Student: The target is a toxin with this sequence: MSTKAIVKSFLQELKQIIKTWDIFFVNRPKNSVQDLADLGITANSRKEIIAQLEIEDYCEGPLPETQFNGKELWIFGKIIKKQEVYIKLTISSATNNAICISFHKAEHPMEFPFKQEIEKL
The starting minibinder is: NNNLSKEERISKFYDLLFNDIIAIMAILRGIFGEKQLKAAHRVLQDVYDKADPETLEDVLKSRKEMIDKLIELKEKHDEEEKLQ

A model of the two together, with the target as the first chain:
């Protein structure tokens, strides 16, 4: 199964879970919603942004993570008002809950392997 | 660099509350329908966001608030079923 097919499968599962259970947002120092106010992003709009993620928004994953006892991590990015926004997600294998681990302005340029432009001259 | 250590301690208290929420939602999946599950998720997220725990006692107070809010939600649901 190709990496693109795996990303599509994850997004389908994620979106289905969000419809059923919503998504939970972890509170970490970098995840301040107040820091996103200049982009027009509120606590409620984060859910809508995640629900509309597409394959072109994919950056990296699946990644192993020992903090979550082998849960796979997925990194996506969105460009909002010329700012890249870093989004890190997982689905708990124990409970099948969707979890947003990170939602903050990108601290480094992000790479989008599946975001194709017809010509870059 | 004691501020970073305090910040990490507070983050660990939020991790305890997060684990509580995941466990509660797992139990509720067998009890609540989709509408009530979404309402429960919102209630728990709100308590979590406002907890600001600095001690273990703060965590326990937030757990009590979560339980109290869920009981209230369950009672509202049961009352609505009787009035159908």
């Amino acid at each position: 199964m190709s990496t693109k097919a795996i990303v599509k499968s994850f997004l389908q599962e994620l979106k289905q879970i969000i419809k059923t259970w919503d998504i939970f947002f972890v509170n970490r120092p970098k995840n301040s919603v107040q820091d996103l106010a200049d982009l027009g992003i509120t606590a409620n709009s984060r859910k809508e942004i995640i629900a509309q993620l597409e394959i072109e928004d994919y950056c990296e994953g699946p990644l192993p993570e020992t903090q979550f006892n082998g849960k796979e991590l997925w990194i996506f990015g969105k460009i909002i008002k010329k700012q890249e926004v870093y989004i890190k997600l997982t689905i708990s294998s124990a409970t099948n809950n969707a979890i947003c681990i990170s939602f903050h302005k990108a601290e480094h340029p992000m790479e989008f392997p599946f975001k194709q432009e017809i010509e870059k001259l | 660099n004691n501020n970073l250590s305090k910040e990490e301690r507070i983050s660990k208290f939020y991790d305890l509350l997060f684990n509580d929420i995941i466990a509660i939602m797992a139990i509720l999946r067998g009890i609540f329908g989709e509408k009530q599950l979404k309402a429960a998720h919102r209630v728990l997220q709100d308590v979590y966001d406002k907890a600001d725990p600095e001690t273990l006692e703060d965590v326990l107070k937030s757990r009590k608030e979560m339980i109290d809010k869920l009981i209230e939600l369950k009672e509202k649901h049961d009352e609505e079923e009787k009035l159908q």

Tutor: Every structure and effect on binding discussed here is computed rather than measured.

Student: What do the binder substitutions D15E, M25Q and Q45I do together?

Tutor: Q45 lies against target F24 and hydrogen-bonds to the target's F25 backbone, M25 grazes target N97, and D15 has no stable partner. Predicted affinity falls sharply, so the start remains the parent. No reliable bound structure emerges. Isoleucine cannot make glutamine's hydrogen bond, which may contribute.

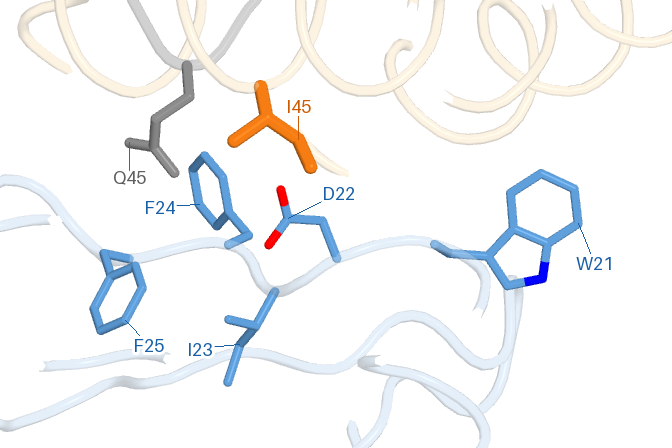
Q45I, old side chain gray and new orange, with target W21 through F25 in blue. In every panel, a dashed line is a polar contact in that particular model; the text goes by what most predictions agree on, which may be fewer bonds.

Student: What about L37A?

Tutor: L37 rests on target W21. The predicted effect is negative. The binder's placement becomes uncertain, but alanine is probably too short to reach the tryptophan ring.

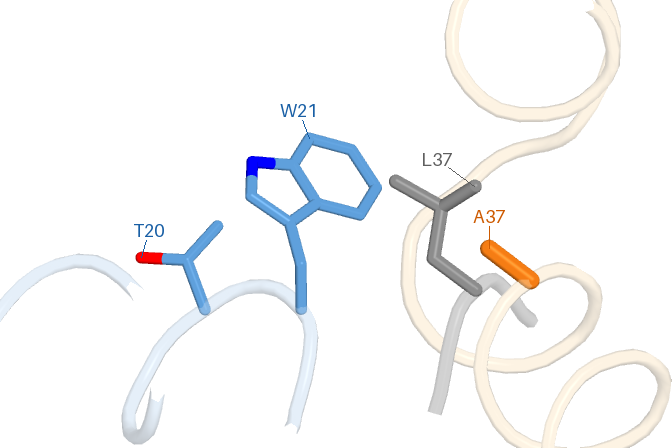
L37A beside target T20 and W21.

Student: And M25Q with Y48L?

Tutor: M25 skims target N97, while Y48 contacts target F24, V26 and N27, hydrogen-bonding to the last one's backbone. Predicted affinity falls. The new contacts are unclear; losing the broad aromatic ring may matter, though M25Q could share the blame.

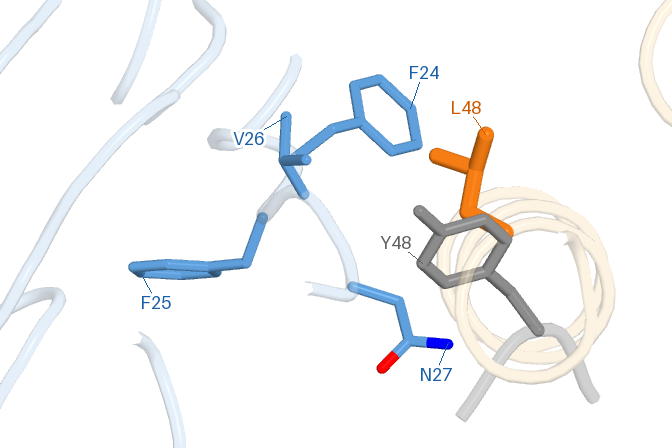
Y48L with target F24 through N27.

Student: How does I21S with K38R fare?

Tutor: I21 touches target F24, and K38 hydrogen-bonds to the target's K19 backbone. This mutant's predicted effect is negative. It has no dependable modelled position, but small, polar serine plausibly covers that phenylalanine poorly.

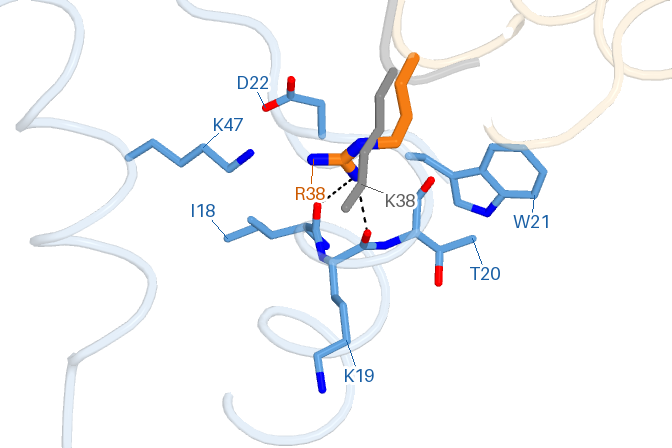
K38R near target K19, T20 and W21.

Student: What does Y48F do?

Tutor: It removes the hydroxyl from the ring lying against target F24, V26 and N27. Predicted affinity is essentially unchanged, and the parent stays. F48 keeps those neighbors and bonds to target N27 through its own backbone, suggesting the hydroxyl is dispensable.

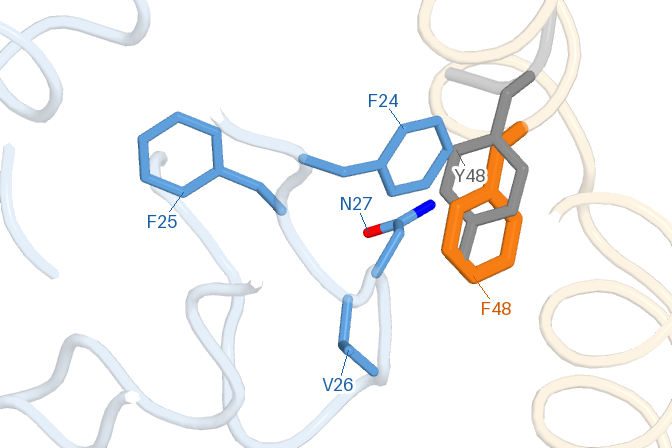
Y48F alongside target F24, V26 and N27.

Student: Suppose I21M, I22M and R29K come together?

Tutor: I21 meets target F24 and I22 target T95, while R29 touches target W21 and bonds to the target's T95 backbone. Predicted affinity rises greatly, making this the parent. M21 stays on target F24, M22 reaches target F24, N97 and I99, and K29 keeps the backbone bond. Binder D15, N19 and M25 also engage target F68, Q67 and F24, respectively. Flexible methionines may fit this largely nonpolar patch better, though the credit is shared.

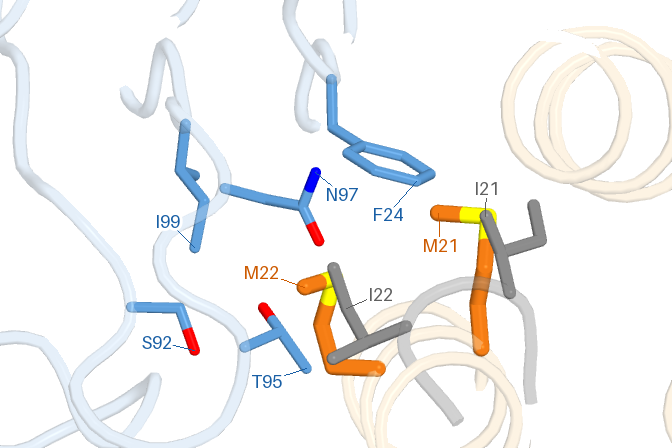
I21M and I22M among target F24, T95, N97 and I99.

Student: What happens with H41V on that parent?

Tutor: H41 spans target D22, I23 and F24, hydrogen-bonding to the I23 backbone. Predicted affinity falls. V41 retains only target D22, probably because valine is shorter and its side chain cannot hydrogen-bond.

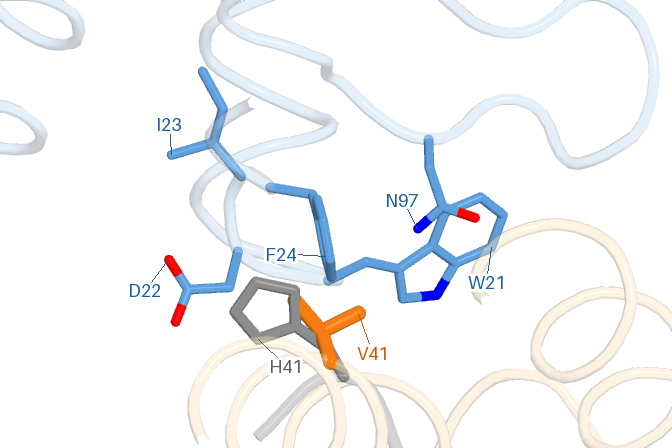
H41V facing target D22, I23 and F24.

Student: And I10T?

Tutor: I10 leans on target P29. The predicted effect is positive, and this mutant becomes the parent. T10 has no lasting target contact, so the contacts leave the gain unexplained.

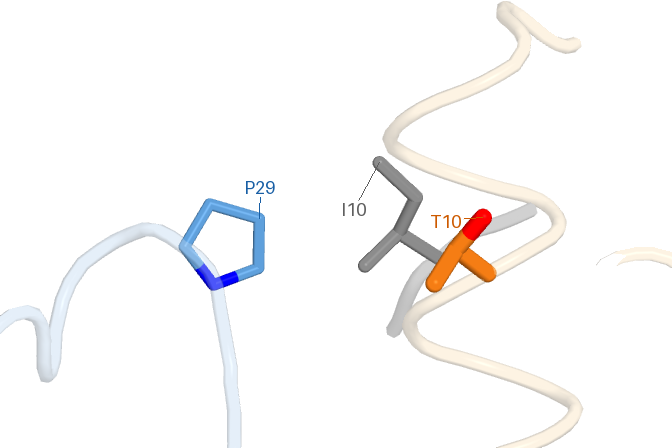
I10T next to target P29.

Student: How about H41W with Q45W?

Tutor: H41 and Q45 hydrogen-bond to the backbones of target I23 and F25. Predicted affinity falls steeply. W41 now touches target F24 and N97, and W45 target D22 through F24, but both bonds vanish. Bulk apparently cannot replace polar groups matched to this exposed loop backbone.

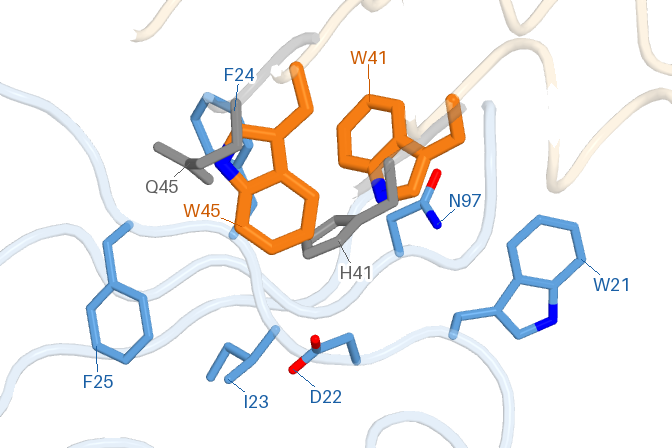
H41W and Q45W with target D22 through F25 and N97.

Student: What comes of D15S, E34P and H41Q?

Tutor: In this parent, D15 forms a salt bridge with target R28 and contacts target Q67 and F68. E34 touches target W21, and H41 bonds to target I23. The predicted effect is strongly negative. S15 only brushes target F68, P34 loses contact, and Q41 bonds to the target's D22 backbone instead. The lost charge pair could be responsible, as could proline straining the second helix.

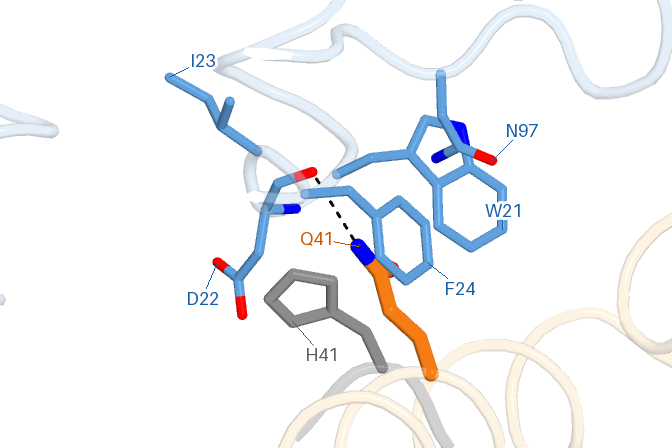
H41Q beside target D22, I23 and F24.

Student: And Y14M with Y48N?

Tutor: Both tyrosines contact target N27, and Y48 also covers target V26. There is a large fall in predicted affinity. M14 still touches target N27, while N48 offers only a bond from its own backbone. This fits a need for a ring at binder position 48, without isolating it.

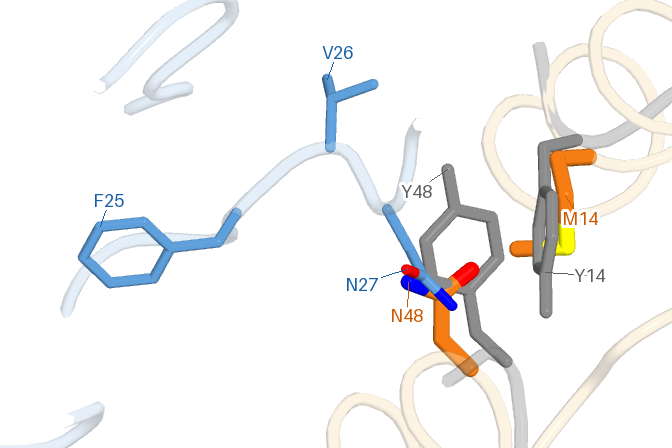
Y14M and Y48N around target V26 and N27.

Student: What does M22I do alone?

Tutor: M22 sits against target F24 and I99. Predicted affinity falls. I22 touches both, plus target T95 and N97, so extra neighbors need not help. Methionine's unbranched shape probably fits more comfortably.

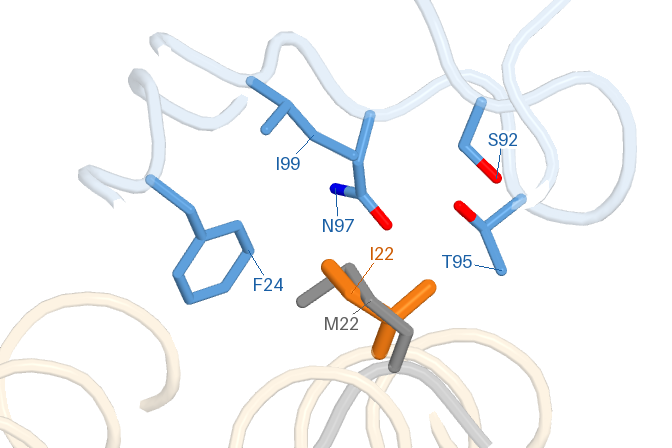
M22I among target F24, T95, N97 and I99.

Student: And L37Q?

Tutor: L37 still rests on target W21. The predicted effect is neutral, so the parent keeps leucine. Q37 maintains the contact; given the alanine result, reach seems more important here than hydrophobicity.

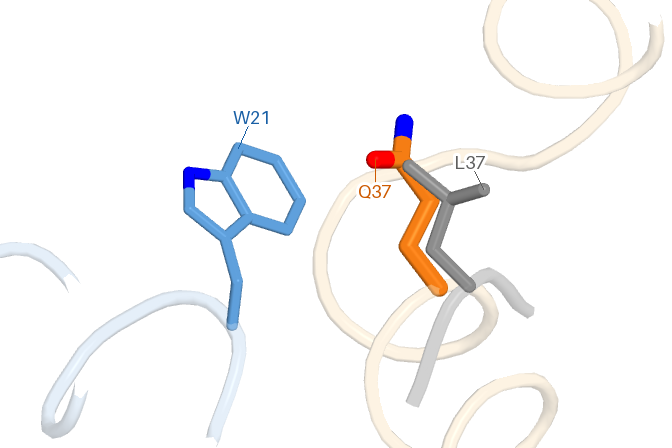
L37Q against target W21.

Student: How does Y14Q with M22F compare?

Tutor: Y14 contacts target N27, and M22 target F24 and I99. Predicted affinity falls a long way. Q14 merely grazes target N27 and R28, while F22 spreads onto target S92, T95 and N97 as well. Binder D15 and N19 lose contacts with target F68 and Q67. The rigid ring may displace the first helix, though losing the tyrosine could also matter.

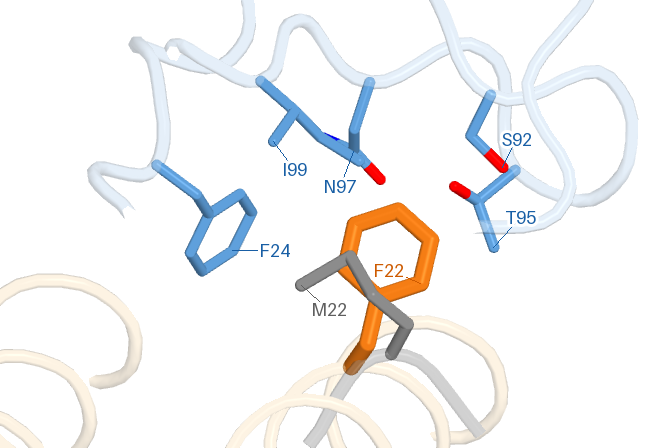
M22F with target F24, S92, T95, N97 and I99.

Student: What about E34R and D52E?

Tutor: E34 touches target W21, while D52, in a binder loop, has no regular partner. Predicted affinity rises, and both substitutions enter the parent. R34 extends across target T20 and W21, E52 makes no lasting contact, and Y14 gains a hydrogen bond to target N27. Arginine's reach may help, but the substitutions are not separated.

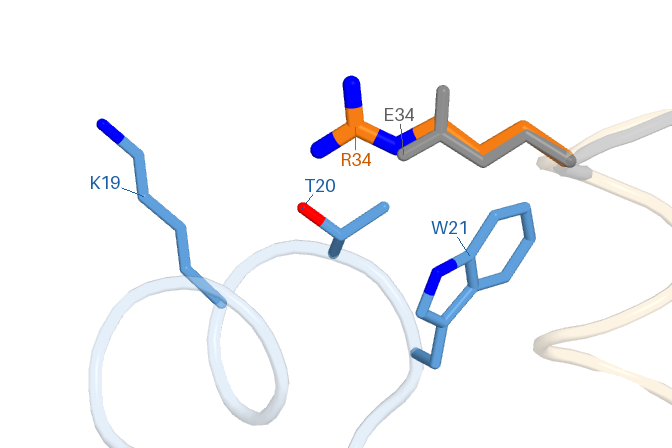
E34R near target K19, T20 and W21.

Student: And S11E, D15A and L37R?

Tutor: S11 brushes target R28 and P29, D15 pairs with target R28 and touches target F68, and L37 meets target W21. The predicted effect is large and negative. E11 remains marginal, R37 keeps its contact, and A15 loses both partners. The missing salt bridge is a plausible cause.

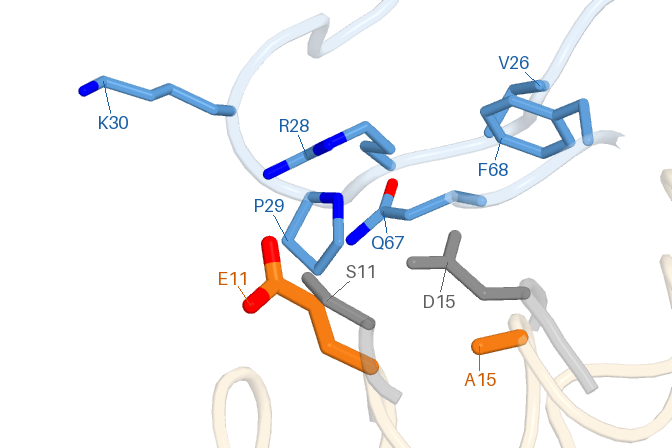
D15A and S11E with target R28, P29, K30 and F68.

Student: What follows from N19F with K29S?

Tutor: N19 bonds to the target's Q67 backbone and touches target F68; K29 bonds to the target's T95 backbone. Predicted affinity falls. Neither replacement holds a steady contact, suggesting that one or both polar anchors matter.

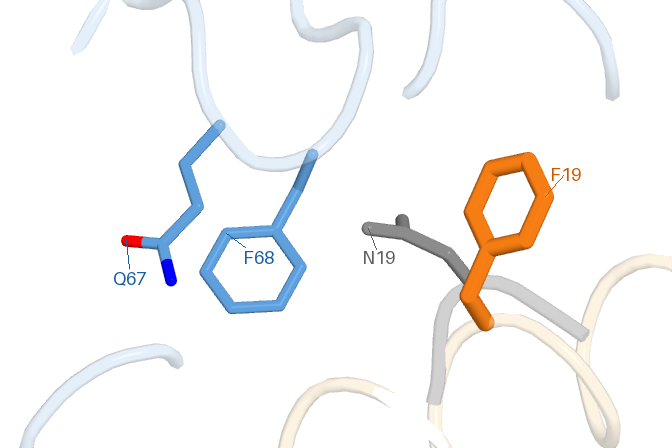
N19F beside target Q67 and F68.

Student: And N19W, R34F and Q45N?

Tutor: N19 and Q45 bond to the backbones of target Q67 and F25, and R34 covers target T20 and W21. Predicted affinity falls sharply. W19 keeps its bond and adds target N69, and F34 keeps its neighbors, but N45 only skims target F24. Asparagine may be too short to reach the backbone, though the aromatic substitutions could contribute.

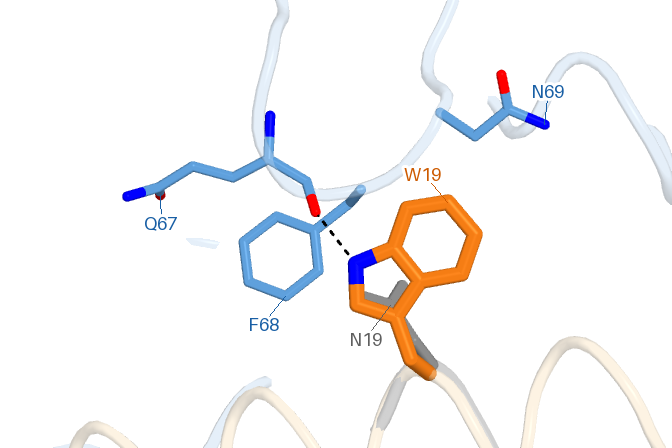
N19W near target Q67, F68 and N69.

Student: Which design comes out best overall?

Tutor: The parent carrying I10T, I21M, I22M, R29K, E34R and D52E. Its predicted affinity is far above the start's, and its interface is modelled with confidence. Its sequence is: NNNLSKEERTSKFYDLLFNDMMAIMAILKGIFGRKQLKAAHRVLQDVYDKAEPETLEDVLKSRKEMIDKLIELKEKHDEEEKLQ

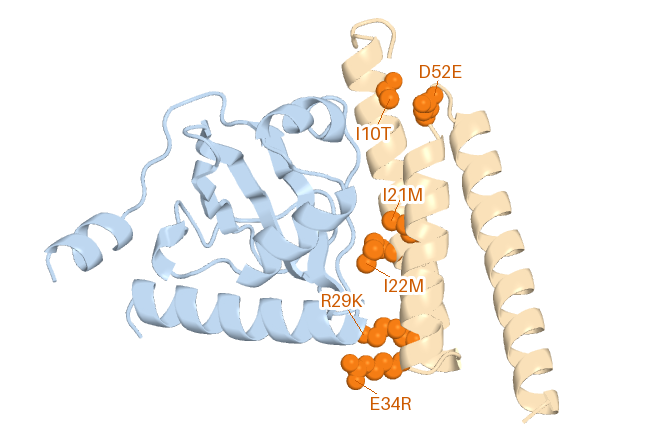
The final complex, target pale blue and binder pale orange, with side chains differing from the start as orange spheres.

Student: So what does this target want from a binder?

Tutor: The predictions favor nonpolar cover around target F24, supplied by binder F18, M21, M22 and M25, with methionine preferred over isoleucine at 22. Around that, they favor polar side chains that reach the target's loop backbones: binder H41 to target I23, Q45 to target F25, N19 to target Q67 and K29 to target T95. Acidic binder D15 complements target R28. Of these polar residues, only H41 is supported by a single substitution.

They also favor a ring at binder position 48 beside target V26 and N27, with binder Y14 nearby, and side chains at 34 and 37 long enough to reach target W21. They argue against alanine at 37 and valine at 41 and, less certainly, against removing the charge at 15 or trading the backbone hydrogen bonds for bulk.